Interviewer: The target is an OsmC family peroxiredoxin from Pseudomonadota: MEIKLKPKTFGPVFIHTDQQRTIRYGRSDDSVDQVAPPTDSPADTLLFSLGACIAISLQMQAEKNEITLDAFQVQVTSKKAEDLPNRFDCFEVLIPRSIFEDSEFAESLLRSAKSICTVSNTLNAEVTLTLI

The starting nanobody, numbered sequentially along its chain, is: EVQLAESGGGLVEPGGSLRLSCAASGRDFSRLTMGWGRQAPGKQRELVATINRFGFTYYVDSVKGRFTISRDNAKNTVYLQMNSLKPEDTAVYYCNALRGFYGGTITESWGQGTQVTVSS

Backbone model:
Amino acid sequence: MEIKLKPKTFGPVFIHTDQQRTIRYGRSDDSVDQVAPPTDSPADTLLFSLGACIAISLQMQAEKNEITLDAFQVQVTSKKAEDLPNRFDCFEVLIPRSIFEDSEFAESLLRSAKSICTVSNTLNAEVTLTLI
Amino acid sequence: EVQLAESGGGLVEPGGSLRLSCAASGRDFSRLTMGWGRQAPGKQRELVATINRFGFTYYVDSVKGRFTISRDNAKNTVYLQMNSLKPEDTAVYYCNALRGFYGGTITESWGQGTQVTVSS
């Protein structure tokens, strides 16, 4: 009997952004330099798209509030649902807390960024933003 | 709200090892991002390592390759294996629990801490 174990998790994938909203992609936290997501995994491409949308939304909301965010990098992970049909169960986006002055500002910016992030709001799965 | 209790700290010589444990009480442990922070005398608390609900880990550069965070959801416990310890690792180590944002407030809990001292 051959046992094929499907991955229970997806990622990590990394997205870097700056004040010009330049986006770079990577699969290692120290090598986030690609101008486009790798084309070999549709699942990873979705994670990259989610991370980019959140990162850009944060920069857009910061700019709207006349706040400058230092360049930063987010990490996206997910897991496969345990039941059928095959789908992502939920997502977690890790965001460095160091780009925020304090937790009240962070909550305000995360709330407004989440509200405008089309990709996140379109997914039929929980997207959790976690400050590290 | 989750309650966190650290253990496993102590005095160790440079190059030695310690394993910290953090017992979490409360519901939803498996949905939390768990972590370890540390605070050296006269310095601000810094996050050292995290492990998210899926088992993915993050480490600050100063501990990469030396520290390993892990979790056991059945026991509501998170661990930090610290190898190749240096005097610079001397600090009070705190267990941390983060409930991420997805429609409410950001919630963070810290334990009481356990002392790690690395000296000859």
């Amino acid at each position: 009997m051959e046992i094929k174990l499907k991955p229970k998790t997806f990622g990590p994938v990394f997205i870097h952004t700056d004040q010009q909203r330049t986006i770079r992609y990577g699969r290692s936290d120290d090598s986030v330099d690609q101008v486009a997501p790798p084309t070999d995994s549709p699942a990873d491409t979705l994670l990259f798209s989610l991370g980019a949308c959140i990162a850009i939304s944060l920069q857009m909301q910061a700019e709207k509030n006349e706040i400058t965010l230092d360049a930063f990098q987010v990490q996206v992970t997910s897991k496969k649902a345990e039941d059928l049909p095959n789908r992502f169960d939920c997502f977690e986006v890790l965001i460095p807390r160091s780009i925020f002055e304090d937790s009240e500002f962070a909550e305000s910016l995360l709330r407004s960024a989440k509200s405008i992030c089309t990709v996140s709001n379109t997914l039929n799965a929980e997207v959790t933003l976690t400050l590290i | 709200e989750v309650q966190l209790a650290e253990s496993g700290g102590g005095l160790v010589e440079p190059g030695g090892s310690l394993r910290l444990s953090c017992a979490a009480s409360g519901r939803d442990f498996s949905r939390l991002t768990m972590g370890w922070g540390r605070q050296a005398p006269g310095k601000q608390r810094e996050l050292v390592a995290t492990i998210n609900r899926f088992g993915f880990t993050y480490y600050v550069d100063s501990v990469k390759g030396r520290f390993t965070i892990s979790r056991d959801n059945a026991k509501n416990t998170v661990y930090l294996q610290m190898n190749s310890l240096k005097p610079e690792d001397t600090a009070v180590y705190y267990c941390n629990a983060l409930r991420g944002f997805y429609g409410g407030t950001i919630t963070e809990s810290w334990g009481q801490g356990t002392q790690v001292t690395v000296s000859s």

Designer: All structures and effects on binding here are computed predictions, not measurements.

Interviewer: The first variant makes F54->R and Y58->H in the binder's CDR2. What happens?

Designer: F54 rests against target T77, S78, K79 and C90, and Y58 against I132. The pair is predicted to be severely damaging, and no reliable binding pose emerges. Arginine near target K79 may be unfavorable, but either change could be responsible.

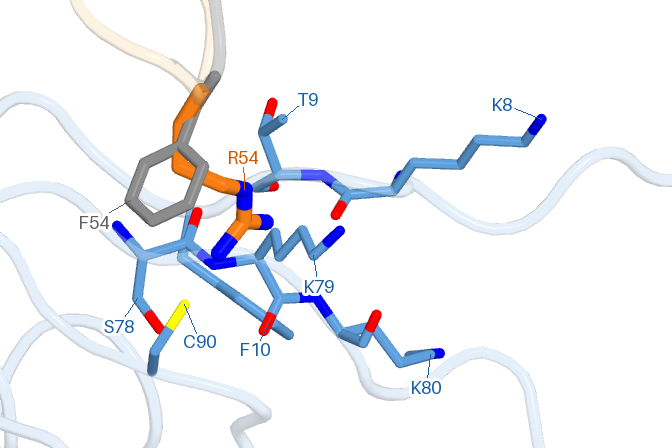
F54->R overlaid on the earlier pose near target S78, K79 and C90, with the old side chain gray, the new one orange and target residues blue. Each close-up shows one of several predicted models, with close polar atoms joined by dashes; the text counts only contacts that most of the models share.

Interviewer: And T33->Y in CDR1 with F54->H?

Designer: T33 hydrogen-bonds to target E92 and touches T130, while F54 covers the patch around K79. This variant scores far below the incumbent, still the starting design, and cannot be placed with confidence. Tyrosine may crowd the threonine's site, or histidine may be too polar for the patch.

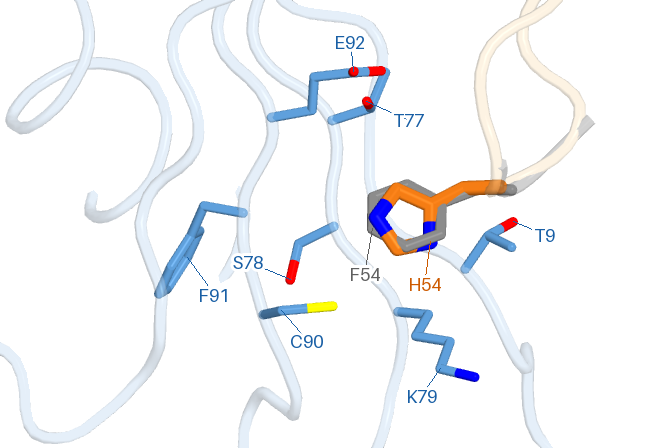
F54->H overlaid on the earlier pose near target T77, K79 and C90.

Interviewer: What about N52->H in CDR2 with G100->F in CDR3?

Designer: N52 hydrogen-bonds to target T77 and E92; G100 only grazes T128, L129 and T130. The combination is predicted to be damaging. Its pose is uncertain, so crowding by the added rings is only a guess.

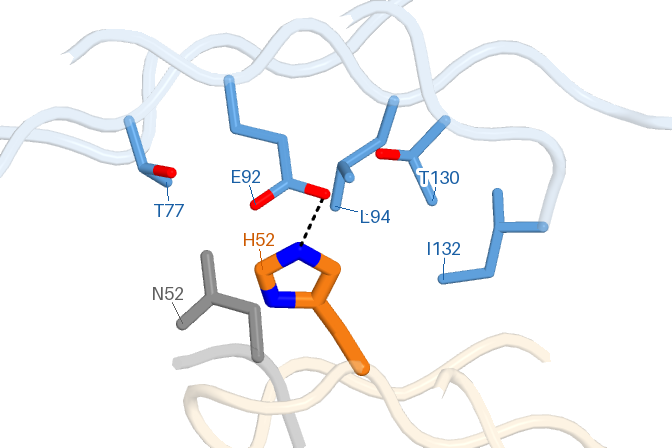
N52->H near target T77, E92 and L94.

Interviewer: How do F101->D and I106->M fare in CDR3?

Designer: F101 lies against target L110, R111 and L129, sharing a backbone hydrogen bond with L129. I106 touches E107 and L131, and its backbone bonds to E107. The variant falls far below the incumbent, with no dependable pose. Burying a charge beside leucines is plausibly costly, though methionine may contribute.

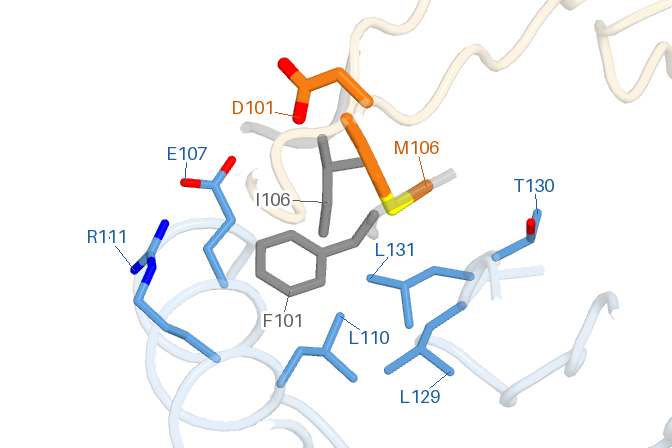
F101->D and I106->M overlaid on the earlier pose near target E107, L110, R111 and L129.

Interviewer: Take Y102->W with T105->K.

Designer: Y102 leans on target E126 and T128, and T105 just brushes E107. These changes are predicted to be tolerated, scoring about level, so the incumbent stays. W102 meets target K114, E126 and V127, and K105 touches E107, but the larger side chains bring no apparent benefit.

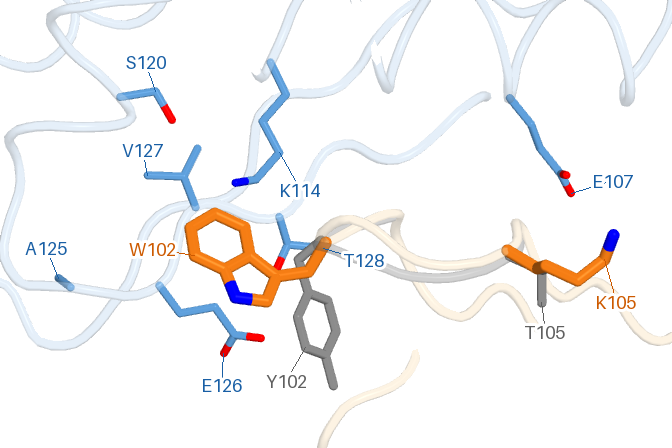
Y102->W and T105->K near target E107, K114, E126 and V127.

Interviewer: What about R99->K with Y102->S?

Designer: R99, in CDR3, has no lasting target contact, while Y102 has E126 and T128. This variant scores above the incumbent and replaces it. S102 keeps both neighbors and hydrogen-bonds to target E126; K99 stays unengaged, and I106 loses its backbone bond. A small hydroxyl side chain may suit this polar spot, though its effect isn't isolated.

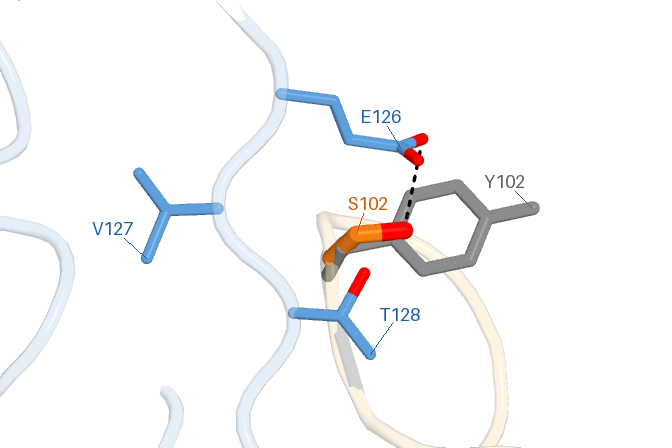
Y102->S beside target E126, V127 and T128.

Interviewer: Now carrying K99 and S102, what do F56->L and L98->Y do?

Designer: F56, in CDR2, spans target T9, G11, P12 and T77; L98, in CDR3, touches T130. The predicted effect is neutral, and neither is kept. L56 retains only P12 and T77, and N52 loses its bond to T77, while Y98 adds target L131. Gains and losses may cancel.

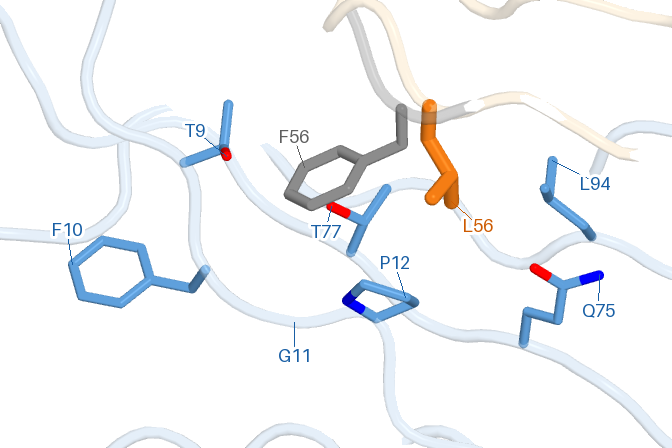
F56->L near target T9, G11, P12 and T77.

Interviewer: And N52->H by itself?

Designer: N52 bonds to target T77 and E92. Replacing it is predicted to be very damaging. H52 touches target L94 instead, T33 loses its bond to E92, and R53 switches its salt bridge from E126 to E92. The ring seems to disrupt a polar network that fits a shorter side chain.

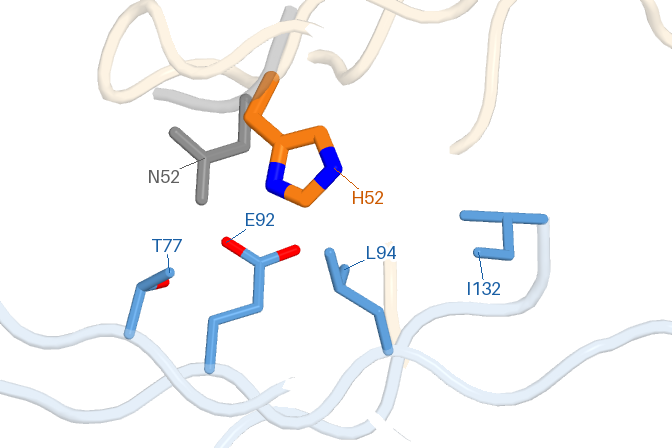
N52->H among target T77, E92, L94 and I132.

Interviewer: What comes of Y58->P with F101->K?

Designer: Y58 has no persistent contact in this incumbent, while F101 meets target L110, R111, K114 and L129. The variant scores far lower and yields no trustworthy pose. Proline could distort the binder's strand, and lysine would face positively charged neighbors.

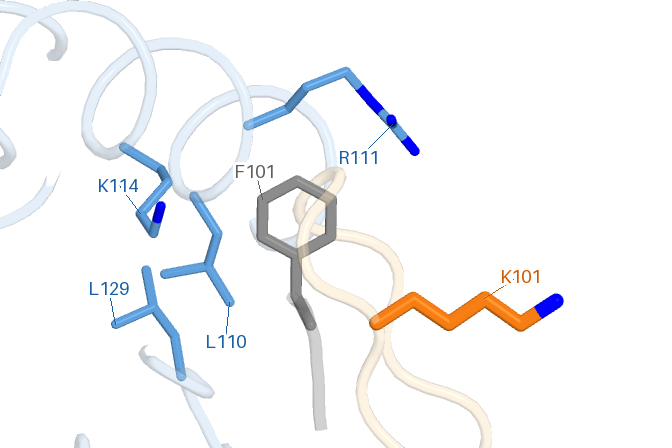
F101->K overlaid on the earlier pose near target L110, R111, K114 and L129.

Interviewer: How about L98->P with I106->F?

Designer: L98 touches target T130, and I106 touches E107. The pair is predicted to be advantageous and is carried forward. F106 spreads over target E107, L110 and R111, while P98 hardly makes contact. K99 now forms a salt bridge with E107 and a hydrogen bond with S103, although F101 gives up L110 and L129. Proline may set the loop's shape while the ring covers the helix, but the credit can't be divided.

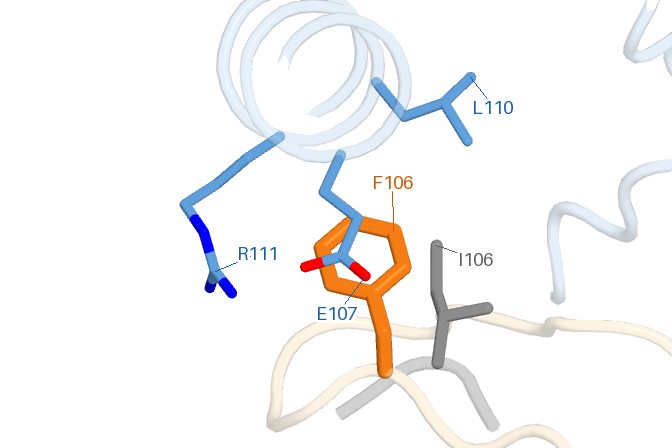
I106->F beside target E107, L110 and R111.

Interviewer: From that incumbent, what does F101->S do?

Designer: F101 sits against target R111 and K114, its backbone bonded to L129. Serine scores far below it. S101 keeps that bond and adds another to L129's backbone, but leaves R111 and K114. The extra bond apparently cannot replace a ring lying along their long side chains.

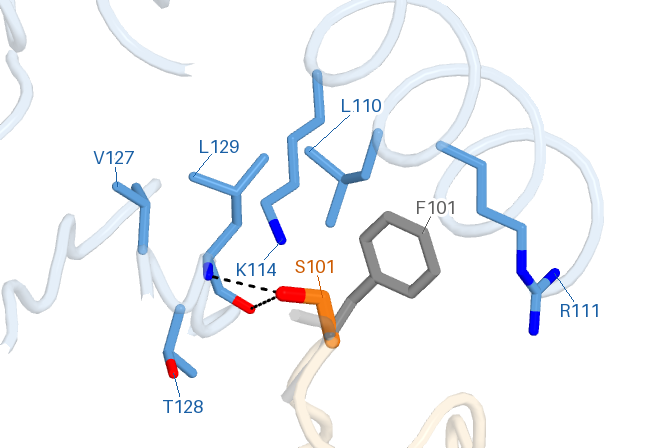
F101->S near target R111, K114 and L129.

Interviewer: And K99->I?

Designer: K99 pairs with target E107, hydrogen-bonds to S103, and meets L131 through contact and a backbone bond. Heavy damage is predicted. I99 keeps only the L131 interactions, and R53 loses its salt bridge to E126. Isoleucine has no charged tip to offer E107 and S103, which probably explains much of the drop.

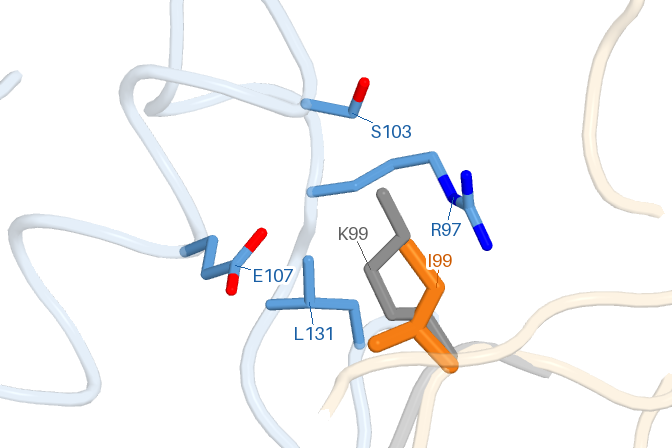
K99->I near target S103, E107 and L131.

Interviewer: What if F101->L comes with F106->L?

Designer: F101 touches target R111 and K114; F106 touches E107, L110 and R111. The variant ranks below the incumbent. L101 reaches L110 and R111 and keeps the backbone bond, but L106 has no stable contact. Leucines may cover too little of the helix.

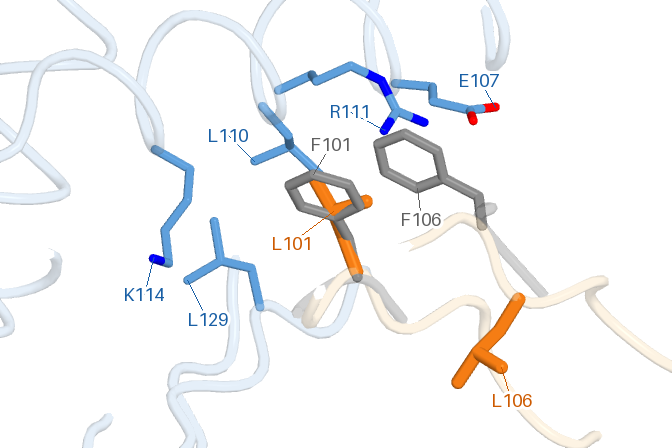
F101->L and F106->L near target E107, L110, R111 and K114.

Interviewer: What about N52->D with G100->N?

Designer: N52 bonds to target T77 and E92, and G100 skims L129 and T130. This pair is predicted to be tolerated, without displacing the incumbent. D52 puts a negative charge near E92, and R53 loses its salt bridge, while N100 contacts target T128 and T130. Those contacts may offset the repulsion, or aspartate may simply fit because it is asparagine's size.

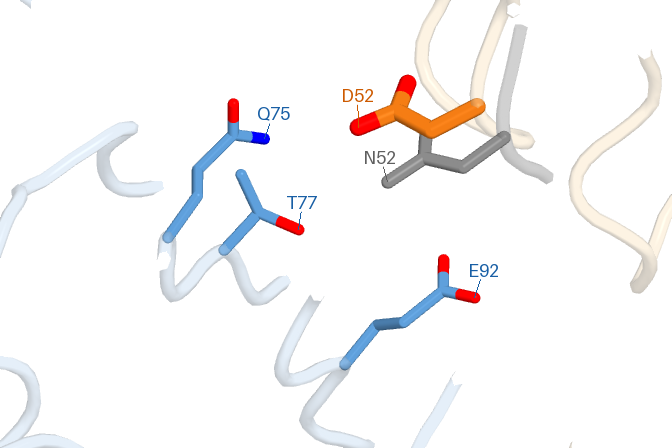
N52->D near target Q75, T77 and E92.

Interviewer: And Y58->N alone?

Designer: In this incumbent Y58 rests on target I132. The variant scores far above it and takes over. N58 hydrogen-bonds to target Q75, and F101 regains L129. A short amide seems better matched to glutamine than a bulky ring is, though that may not explain so large a gain.

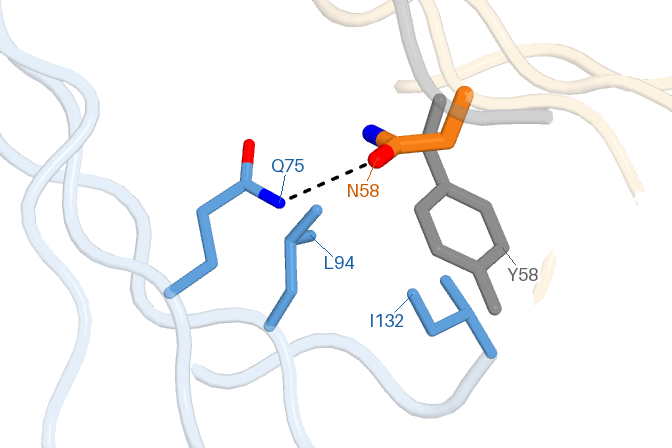
Y58->N near target Q75, L94 and I132.

Interviewer: With N58 in place, how do F101->Y and F106->L fare?

Designer: F101 contacts target R111, K114 and L129; F106 contacts E107 and L110. Together the changes are predicted to be damaging. Y101 meets L110, R111 and K114, L106 meets E107 and R111, and S102 loses a hydrogen bond to T128. Both variants carrying L106 decline, which suggests the ring there matters without isolating it.

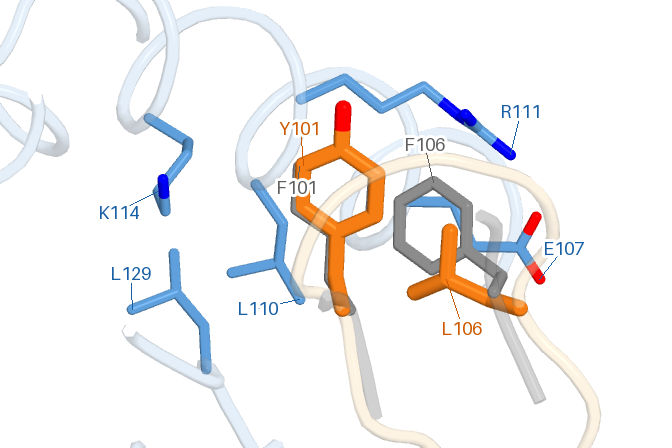
F101->Y and F106->L near target E107, L110, R111 and K114.

Interviewer: What about F101->T?

Designer: F101 has those same partners, plus its backbone bond to target L129. Threonine lands far below the incumbent. Like serine, it bonds to L129's backbone but abandons R111 and K114, reinforcing the inference that this site needs a large side chain.

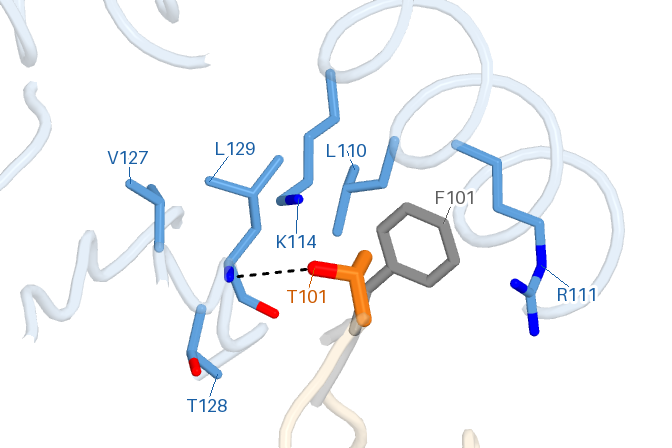
F101->T near target R111, K114 and L129.

Interviewer: And F56->D?

Designer: F56 covers target T9, G11, P12 and T77. The change is predicted to be damaging. D56 keeps P12 and hydrogen-bonds to T77, but N52 loses its bonds to T77 and E92, and R53 its salt bridge. Aspartate may compete with N52 while covering less of the target loop.

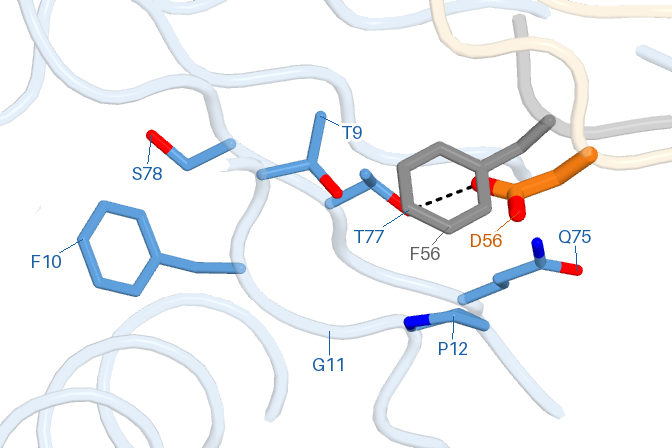
F56->D near target T9, G11, P12 and T77.

Interviewer: Which design comes out best overall?

Designer: The one carrying Y58->N, L98->P, R99->K, Y102->S and I106->F. It scores far above the start, with a confidently predicted interface: EVQLAESGGGLVEPGGSLRLSCAASGRDFSRLTMGWGRQAPGKQRELVATINRFGFTNYVDSVKGRFTISRDNAKNTVYLQMNSLKPEDTAVYYCNAPKGFSGGTFTESWGQGTQVTVSS

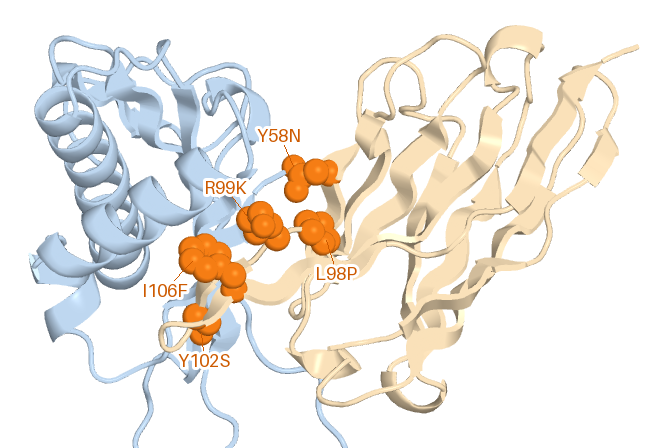
The final complex, with the target pale blue, the binder pale orange and side chains that differ from the start as orange spheres.

Interviewer: What does this target want from a binder?

Designer: The predictions favor a CDR3 that bonds backbone to backbone with target L129 and L131 while covering the neighboring helix. That means phenylalanine at binder 101 against R111 and K114, and lysine at 99 for E107 and S103. Phenylalanine at 106, proline at 98 and serine at 102 are also favored, though each arrived with another change.

Across the target's strands, they favor short polar side chains: binder N58 for Q75, N52 for T77 and E92, and T33 for E92. Binder F54 and F56 supply nonpolar cover beside them, with leucine at 56 tolerated in one pairing. Salt bridges from binder R31 and R53 to target E126, and from binder E108 to target R97, complete the modelled interface.

They disfavor small polar residues at 101, isoleucine at 99, histidine at 52 and aspartate at 56. A new hydrogen bond is no predicted bargain when it costs a well-placed ring.